# Designing a minibinder against Streptomyces GrpE

Target, protein GrpE from an unclassified Streptomyces: MDGARTPATGEVERLLRERTADLQRVQAEYDNYRKRVRRDRMAVREIAVANVLTALLPVVDAVDRACEHEPLTPGLQDIADILRTRLGSLGLEAFGAEGEPFDPARHEALLHHAAPDAGQAVCAEILRPGYRIGDRLLRPAHVAVSGPP

Starting binder, 93 residues: MSDELREKLREAQERFRRGRRLLERIAEILEDLEDALERARNGDSSASRDFSRGLEEAFKAAEDQYENQEDAYDDFDDLFFEELRRRRRRRRR

Computed backbone of the complex, before any changes:
Amino acid sequence: MDGARTPATGEVERLLRERTADLQRVQAEYDNYRKRVRRDRMAVREIAVANVLTALLPVVDAVDRACEHEPLTPGLQDIADILRTRLGSLGLEAFGAEGEPFDPARHEALLHHAAPDAGQAVCAEILRPGYRIGDRLLRPAHVAVSGPP
Amino acid sequence: MSDELREKLREAQERFRRGRRLLERIAEILEDLEDALERARNGDSSASRDFSRGLEEAFKAAEDQYENQEDAYDDFDDLFFEELRRRRRRRRR
Repeated sequence: MDGARTPATGEVERLLRERTADLQRVQAEYDNYRKRVRRDRMAVREIAVANVLTALLPVVDAVDRACEHEPLTPGLQDIADILRTRLGSLGLEAFGAEGEPFDPARHEALLHHAAPDAGQAVCAEILRPGYRIGDRLLRPAHVAVSGPP
Repeated sequence: MSDELREKLREAQERFRRGRRLLERIAEILEDLEDALERARNGDSSASRDFSRGLEEAFKAAEDQYENQEDAYDDFDDLFFEELRRRRRRRRR
């Protein structure tokens, strides 16, 4: 038996290197896949909550309209309190205030009032509030813009 | 295809069907919320309780949808790993 080195020994060493490289590549691909899956799962959960919140916005609008234009029944007051508390606890935030600089990333201008002396466009009137949760925009605010043509 | 792989594919198909039913459930709950709001505007004393229950059901369904999709990723992770091992066994010389 050749204890130092044989052709068969060199072939075995080559095969071991090849299989080791294959395993390392498969492991690296799997690790990258696992990181991507974990990131996507976090995004999917956040998206699922955001989708329910977005679908609730017409209900939120209807409650807001009723509270502004009708006598508050005890049931209506309770529903408004439930929504404010529950959706607020999820981080739902209304935005869009009169006087804010117009920002096309957050506002949709439905009307424009000329103000030739204005230095920048501002939200002169809030026609519908925008909503966000954290940094995620659920919908833009609808505004009347006042500013240069 | 192995019996294990066939079973995992069948489970993935069932998770797709369940996901669709969960989305349909959420849509139904949102309609029930609108109905409860109208009843509350008309003085129905039970409407706010029904609204609160429906709201919690909507978020529960969303959590179930998230969990269902998380389980689907686990199933696809297993299929992906098995496919990579199969590709390695086929790649020789």

The site is mostly helical. It has a nonpolar face that includes target Val52, Leu56, Val59, Ile79, Leu83 and Leu90, bordered by charged target residues such as Arg41, Arg45, Glu70 and Arg86. The starting binder lays its first two helices against this face, while a loop and a third helix reach toward target Tyr30.

All structures here are predictions, and each change in binding is computed from them rather than measured. Every candidate makes one or more swaps in the binder, starting from the best design so far, called the reference.

## The nonpolar face and its rim

The first candidate is Phe59Met, in helix 2, where the phenylalanine lies against target Val52, Leu53, Leu56, Arg86, Leu87 and Leu90. The swap appears detrimental to predicted binding. Methionine keeps only the contact with target Val52, so it probably leaves uncovered much of the surface that the ring filled.

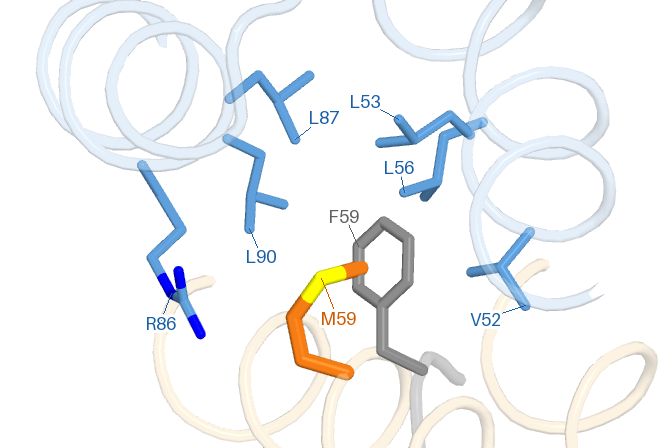
Phe59Met among target Val52, Leu56, Arg86 and Leu90, with the old side chain gray, the new one orange and target residues blue. These views use one predicted model apiece and draw its polar contacts as dashes; the discussion ignores those that don't recur across predictions.

Ala40Ser changes a helix 1 residue that rests on target Gly75 and hydrogen-bonds through its backbone to target Thr73. Against the reference, it is predicted to lose heavily on binding. Serine bonds to the backbone of target Leu76 instead, and binder Ser48 and Tyr66 lose contact with target Asp78 and Val44, respectively. Making room for the hydroxyl may shift the way the binder sits.

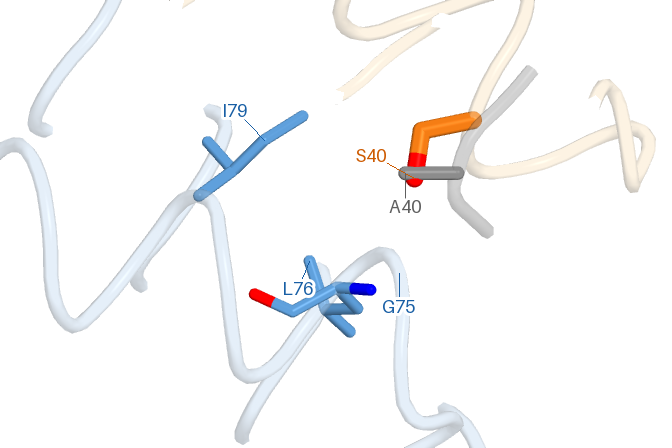
Ala40Ser beside target Gly75, Leu76 and Ile79.

The next candidate combines Phe51Leu, Leu55Gln and Phe81Tyr. In helix 2, Phe51 touches target Val59, Ile79 and Leu83, and Leu55 touches target Leu56 and Arg86; in helix 3, Phe81 meets target Tyr30. For this variant, computed binding deteriorates sharply. The binder cannot be placed reliably, so its new contacts are unknown. Poorer nonpolar packing at positions 51 and 55 is plausible, but no single swap can be blamed.

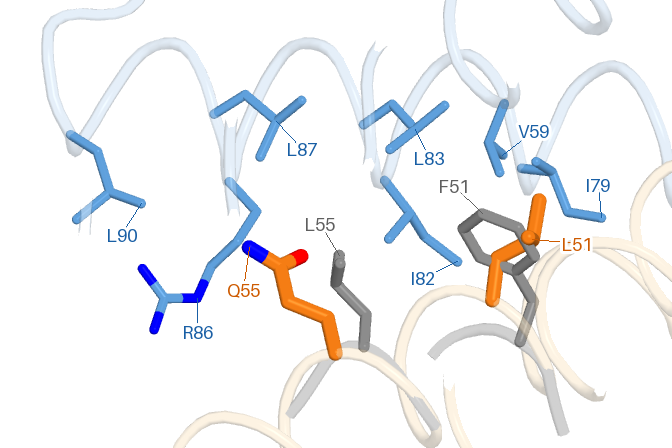
Leu55Gln and Phe51Leu, overlaid on the reference pose, near target Val59, Ile79, Leu83 and Arg86.

Phe51Gln alone replaces the ring that sits against target Val59, Ile79 and Leu83. It yields a binder expected to grip the target far less firmly than the reference. Again no trustworthy bound arrangement emerges. A polar amide probably suits these hydrocarbon side chains poorly, since they offer it no hydrogen bonds in return for the water it sheds.

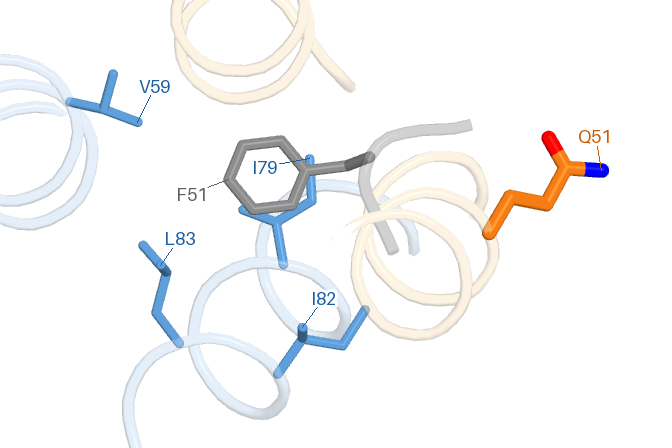
Phe51Gln, overlaid on the reference pose, with target Val59, Ile79, Ile82 and Leu83.

Glu34Arg reverses the charge of a helix 1 residue that leans on target Val59. It appears inconsequential for predicted binding and is not kept. Arginine only grazes target Pro58 and Val59, which suggests that neither charge has an important partner here.

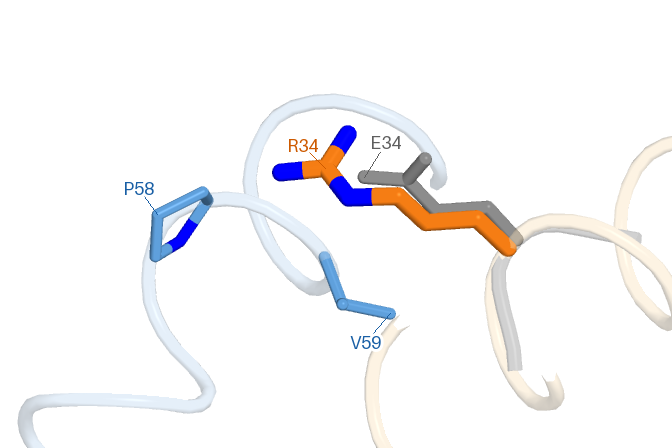
Glu34Arg near target Pro58 and Val59, with the old binder overlaid on the new pose.

## The binder's loop and its neighbors

Asp77Ser alters a loop residue that touches target Tyr30 and Arg34, with a hydrogen bond to the first and a salt bridge to the second. Against the reference, it likely ties on modelled binding. Serine makes no lasting contact with the target, so those polar bonds seem to add little, perhaps because water competes for them.

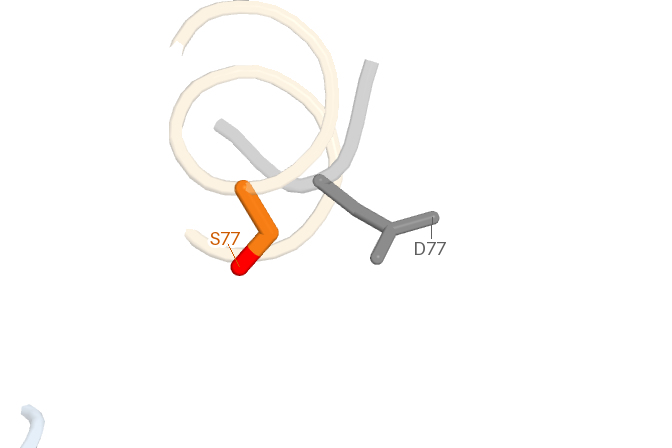
Asp77Ser, with the old binder overlaid on the new pose and no target residue close enough to draw.

Phe81Leu removes the helix 3 ring that meets target Tyr30. For this variant, predicted binding stays about the same. Leucine reaches the same tyrosine, so that contact apparently does not need an aromatic side chain.

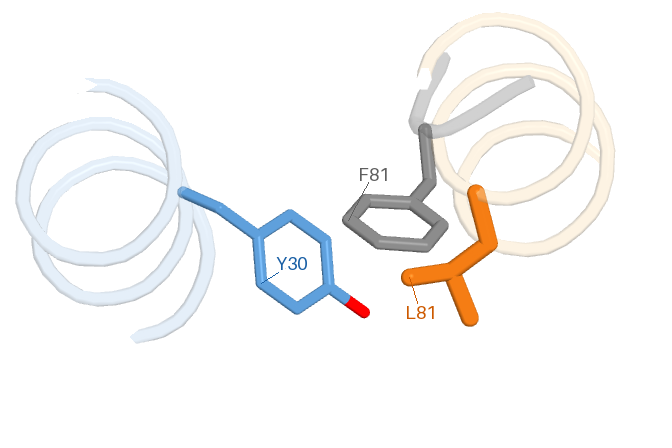
Phe81Leu beside target Tyr30.

Ala62Ile, Glu70Leu and Asp77Leu come together. Binder Ala62 brushes target Ala48 and Val52, binder Glu70 lies along target Arg41, and binder Asp77 bonds to target Tyr30 and Arg34. The resulting binder is predicted to hold less firmly than the reference. Its Ile62 settles onto target Ala48 and Val52, but its Leu70 has no steady partner and its Leu77 touches only target Arg34. Binder Phe59 also loses target Leu53, and the losses may together outweigh the added packing.

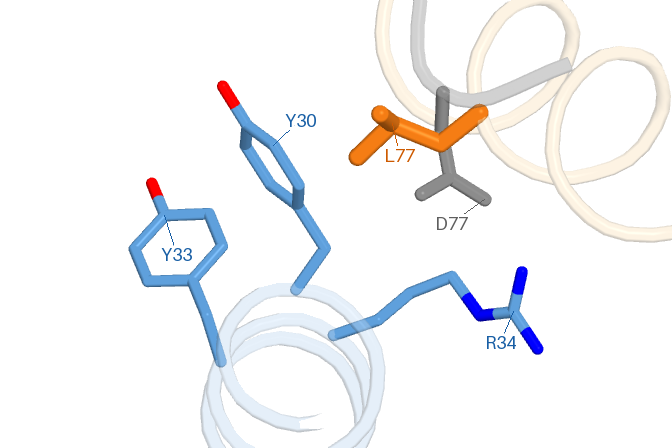
Asp77Leu with target Tyr30, Tyr33 and Arg34.

Another candidate joins Phe76Glu, Asp77Leu and Phe80Met. Beside the bonded Asp77, binder Phe76 skims target Tyr33, while binder Phe80 has no regular partner. The set appears neutral for computed binding. The new Leu77 lies against target Tyr30 and Tyr33, and the other two new side chains make no lasting contact. A hydrogen bond gained between binder Asp78 and target Tyr30 may be offset by binder Arg88 and Arg92 nearing the like charges of target Arg25 and Arg19.

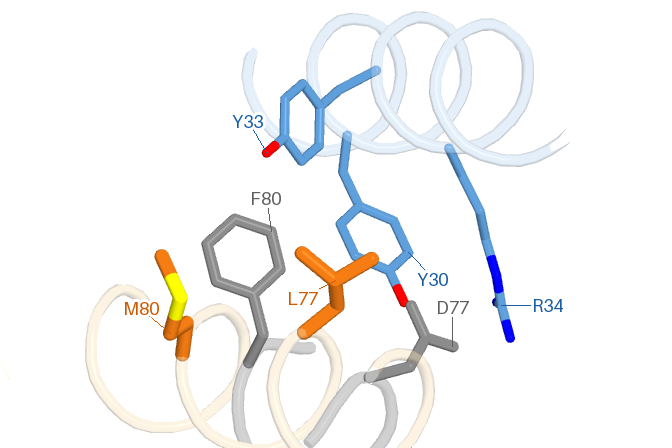
Asp77Leu and Phe80Met near target Tyr30, Tyr33 and Arg34.

## Where binder helices 1 and 2 meet the target

Phe51Leu, Tyr66Leu and Phe76Gln remove three rings: the first sits on target Val59, Ile79 and Leu83, the second on target Val44 and Arg45, and the third just reaches target Tyr33. Against the reference, the candidate is predicted to lose by a wide margin. It has no dependable pose to inspect. Every candidate lacking Phe51 fares this way, which points to that ring, although the leucine swap is never tested alone.

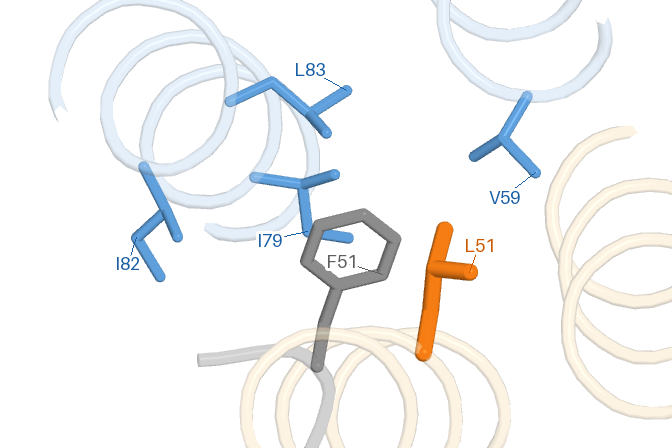
Phe51Leu with target Val59, Ile79, Ile82 and Leu83.

Ile26Trp, Phe59Met and Gln69Trp change the broadly packed Phe59 and two lightly engaged residues, Ile26 near target Val52 and Gln69 near target Val44. For this variant, modelled binding deteriorates. Trp26 covers target Val52 and Ala55, Trp69 meets target Val44, and Met59 reaches target Val52, Arg86 and Leu90. The added bulk apparently fails to make up for thinner packing at position 59 and contacts lost elsewhere.

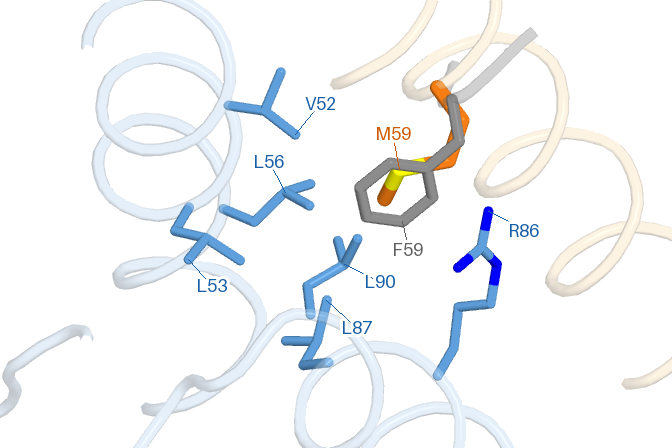
Phe59Met with target Val52, Leu53, Leu56, Arg86, Leu87 and Leu90.

Leu30Val shortens a helix 1 side chain that touches target Ala55 and Leu56. It yields a binder predicted to grip more firmly, which replaces the starting design as the reference. Valine keeps only target Ala55, but binder Leu33 now reaches target Val59 and binder Leu55 reaches target Leu83. The smaller residue may let its neighbors settle onto the nonpolar face. The hydrogen bond from binder Ser48 to target Asp78 disappears, so it seems dispensable.

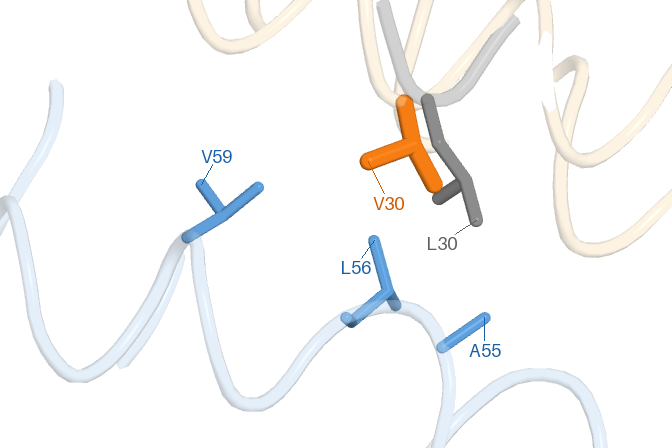
Leu30Val beside target Ala55, Leu56 and Val59.

On that background come Phe59Glu, Ala62Ile and Glu70Leu. Binder Phe59 still spans the patch around target Val52 and Leu90, binder Ala62 touches target Val52, and binder Glu70 grazes target Arg41. The combination appears beneficial to predicted binding and becomes the reference.

Glu59 forms a salt bridge with target Arg86, Ile62 covers target Ala48, Val49, Val52 and Leu90, and Leu70 lies along target Arg41. Binder Glu63 also gains a salt bridge to target Arg45. Isoleucine plausibly takes over part of the ring's packing, freeing position 59 to pair with a charge. This could explain why Ala62Ile and Glu70Leu fare differently beside Phe59, though that earlier candidate also differs at positions 30 and 77.

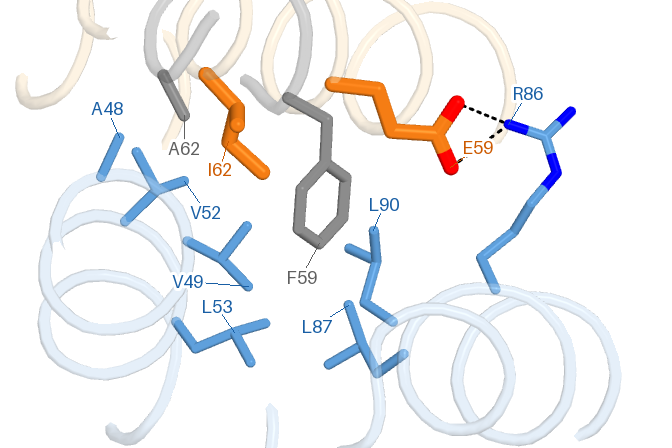
Phe59Glu and Ala62Ile with target Ala48, Val49, Val52, Arg86 and Leu90.

## Binder helix 3 and the loop before it

Arg87Ala trims a helix 3 residue in slight contact with target Val26. Against the reference, it is expected to tie on binding, and it is not kept. Alanine has no steady partner, consistent with a position that contributes little.

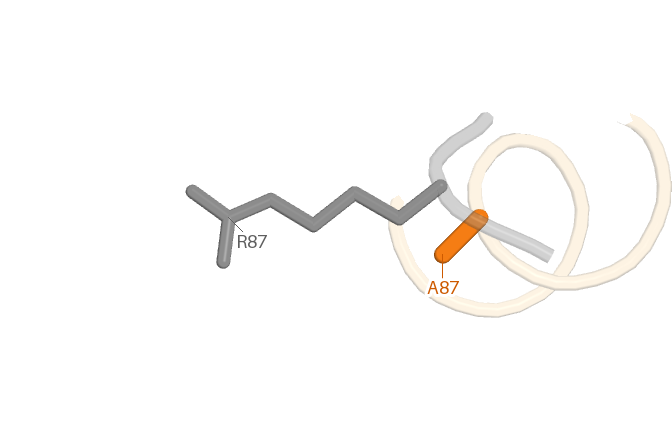
Arg87Ala, with the old binder overlaid on the new pose and no target residue within drawing range.

Asp77Pro, Leu84Lys and Arg91Leu are next. In the reference, Asp77 pairs with target Arg34, Leu84 rests on target Val26 and Tyr30, and Arg91 brushes target Leu23. For this variant, predicted binding improves, and all three swaps carry forward. Pro77 and Leu91 make no lasting target contact and Lys84 only skims target Ile47, while binder Tyr73 gains a hydrogen bond to target Asp40. The new side chains' contacts do not explain the gain. A stiffer loop or a repositioned helix 3 may contribute, but the swaps are not tested separately.

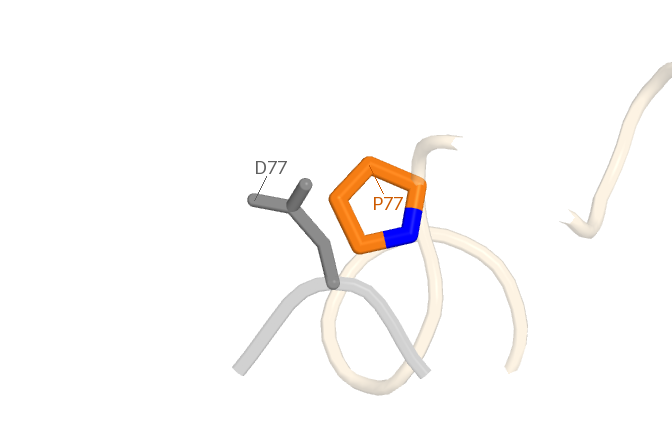
Asp77Pro, with the old binder overlaid on the new pose and no target residue near enough to show.

## The charged borders of the site

Arg41Gln, Ile62Lys and Arg88His alter one residue in each helix. Binder Arg41 forms a salt bridge with target Glu70, binder Ile62 sits on target Val49, Val52 and Leu90, and binder Arg88 lies near the like charge of target Arg136. The resulting binder is predicted to grip far less firmly than the reference. Gln41 touches target Ala66 with no salt bridge, Lys62 loses target Leu90, and His88 has no steady partner. The bridge from binder Glu63 to target Arg45 also goes. Lost charge pairs and a lysine placed against valines are both plausible causes.

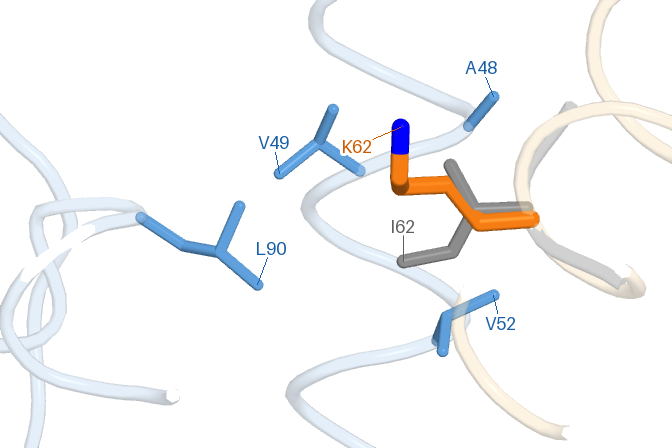
Ile62Lys among target Ala48, Val49, Val52 and Leu90.

Glu59Tyr puts a ring in place of the glutamate paired with target Arg86. It appears detrimental to computed binding. Tyrosine hydrogen-bonds to target Arg86 and Ser89 and lies against target Arg86 and Leu90, but the salt bridge is gone and binder Ile62 loses target Leu90. Large side chains at positions 59 and 62 may compete for the same surface.

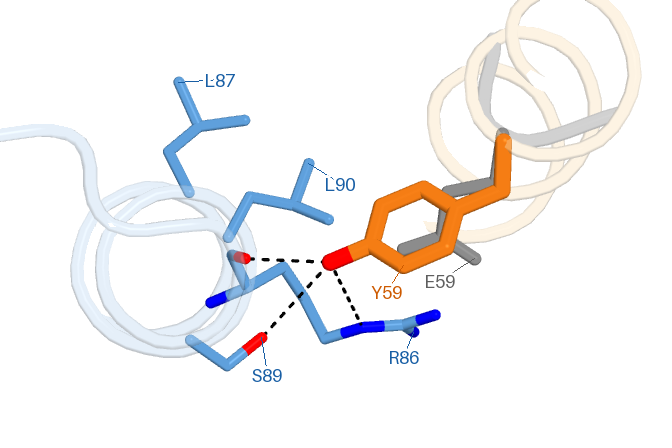
Glu59Tyr with target Arg86, Leu87, Ser89 and Leu90.

Leu55Ile, Glu56Asp and Gln69Met all lie in helix 2. Leu55 touches target Ile82, Leu83 and Arg86, Glu56 grazes target Arg86, and Gln69 brushes target Val44 and Asn51. Against the reference, the set likely ties on predicted binding and is not kept. Asp56 gains a salt bridge to target Arg86 and Met69 meets target Val44 and Ile47, but Ile55 keeps only target Arg86. The gains and losses may cancel.

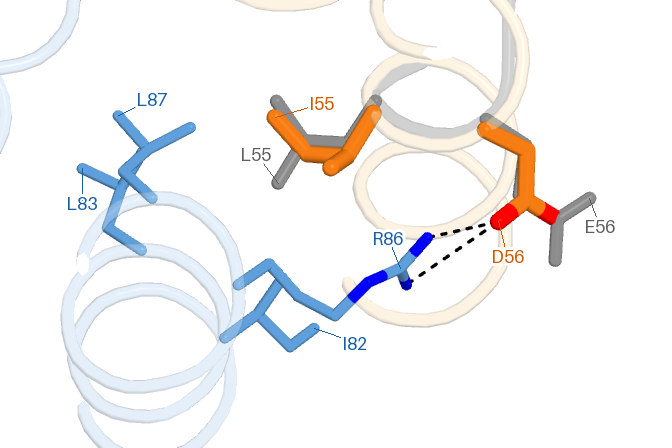
Leu55Ile and Glu56Asp near target Ile82, Leu83, Arg86 and Leu87.

## The whole interface

The best design carries Leu30Val, Phe59Glu, Ala62Ile, Glu70Leu, Asp77Pro, Leu84Lys and Arg91Leu. Its predicted binding is far better than the starting binder's, and its interface is modelled with confidence.

Final binder: MSDELREKLREAQERFRRGRRLLERIAEIVEDLEDALERARNGDSSASRDFSRGLEEAEKAIEDQYENQLDAYDDFPDLFFEEKRRRRRRLRR

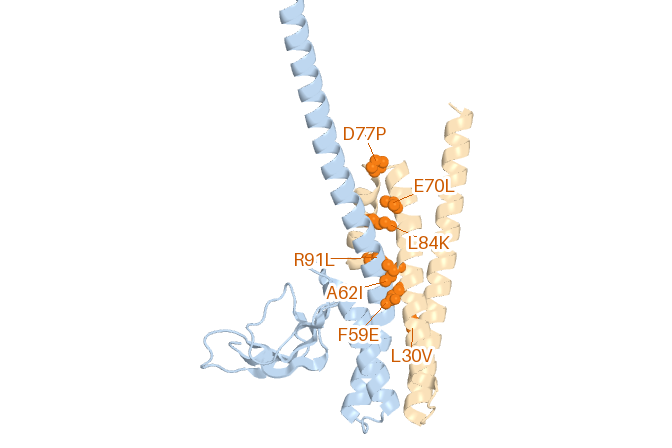
The final complex, with the target pale blue, the binder pale orange and the side chains that differ from the start as orange spheres.

The predictions favor a binder whose helix 2 carries most of the interface. They favor phenylalanine at position 51, against target Val59, Ile79 and Leu83, with a nonpolar neighbor such as Leu55. Farther along, the preferred combination is an acid at 59 for target Arg86, isoleucine at 62 for target Val49, Val52 and Leu90, and leucine at 70 along target Arg41 and Val44. On helix 1, they prefer valine to leucine at 30 and alanine to serine at 40.

Around this core, the final model pairs binder Arg41, Glu63 and Asp74 with target Glu70, Arg45 and Arg41, respectively, and gathers binder Tyr66, Tyr73, Phe80 and Phe81 around target Val44. Binder Pro77, Lys84 and Leu91 are favored as a set, while binder positions 34 and 87 tolerate the swaps tried.

The predictions argue against removing the ring at 51, using methionine at 59, or placing a ring at 59 beside Ile62. With less certainty, they also disfavor a positive charge at 62 and the loss of the salt bridge from binder Arg41.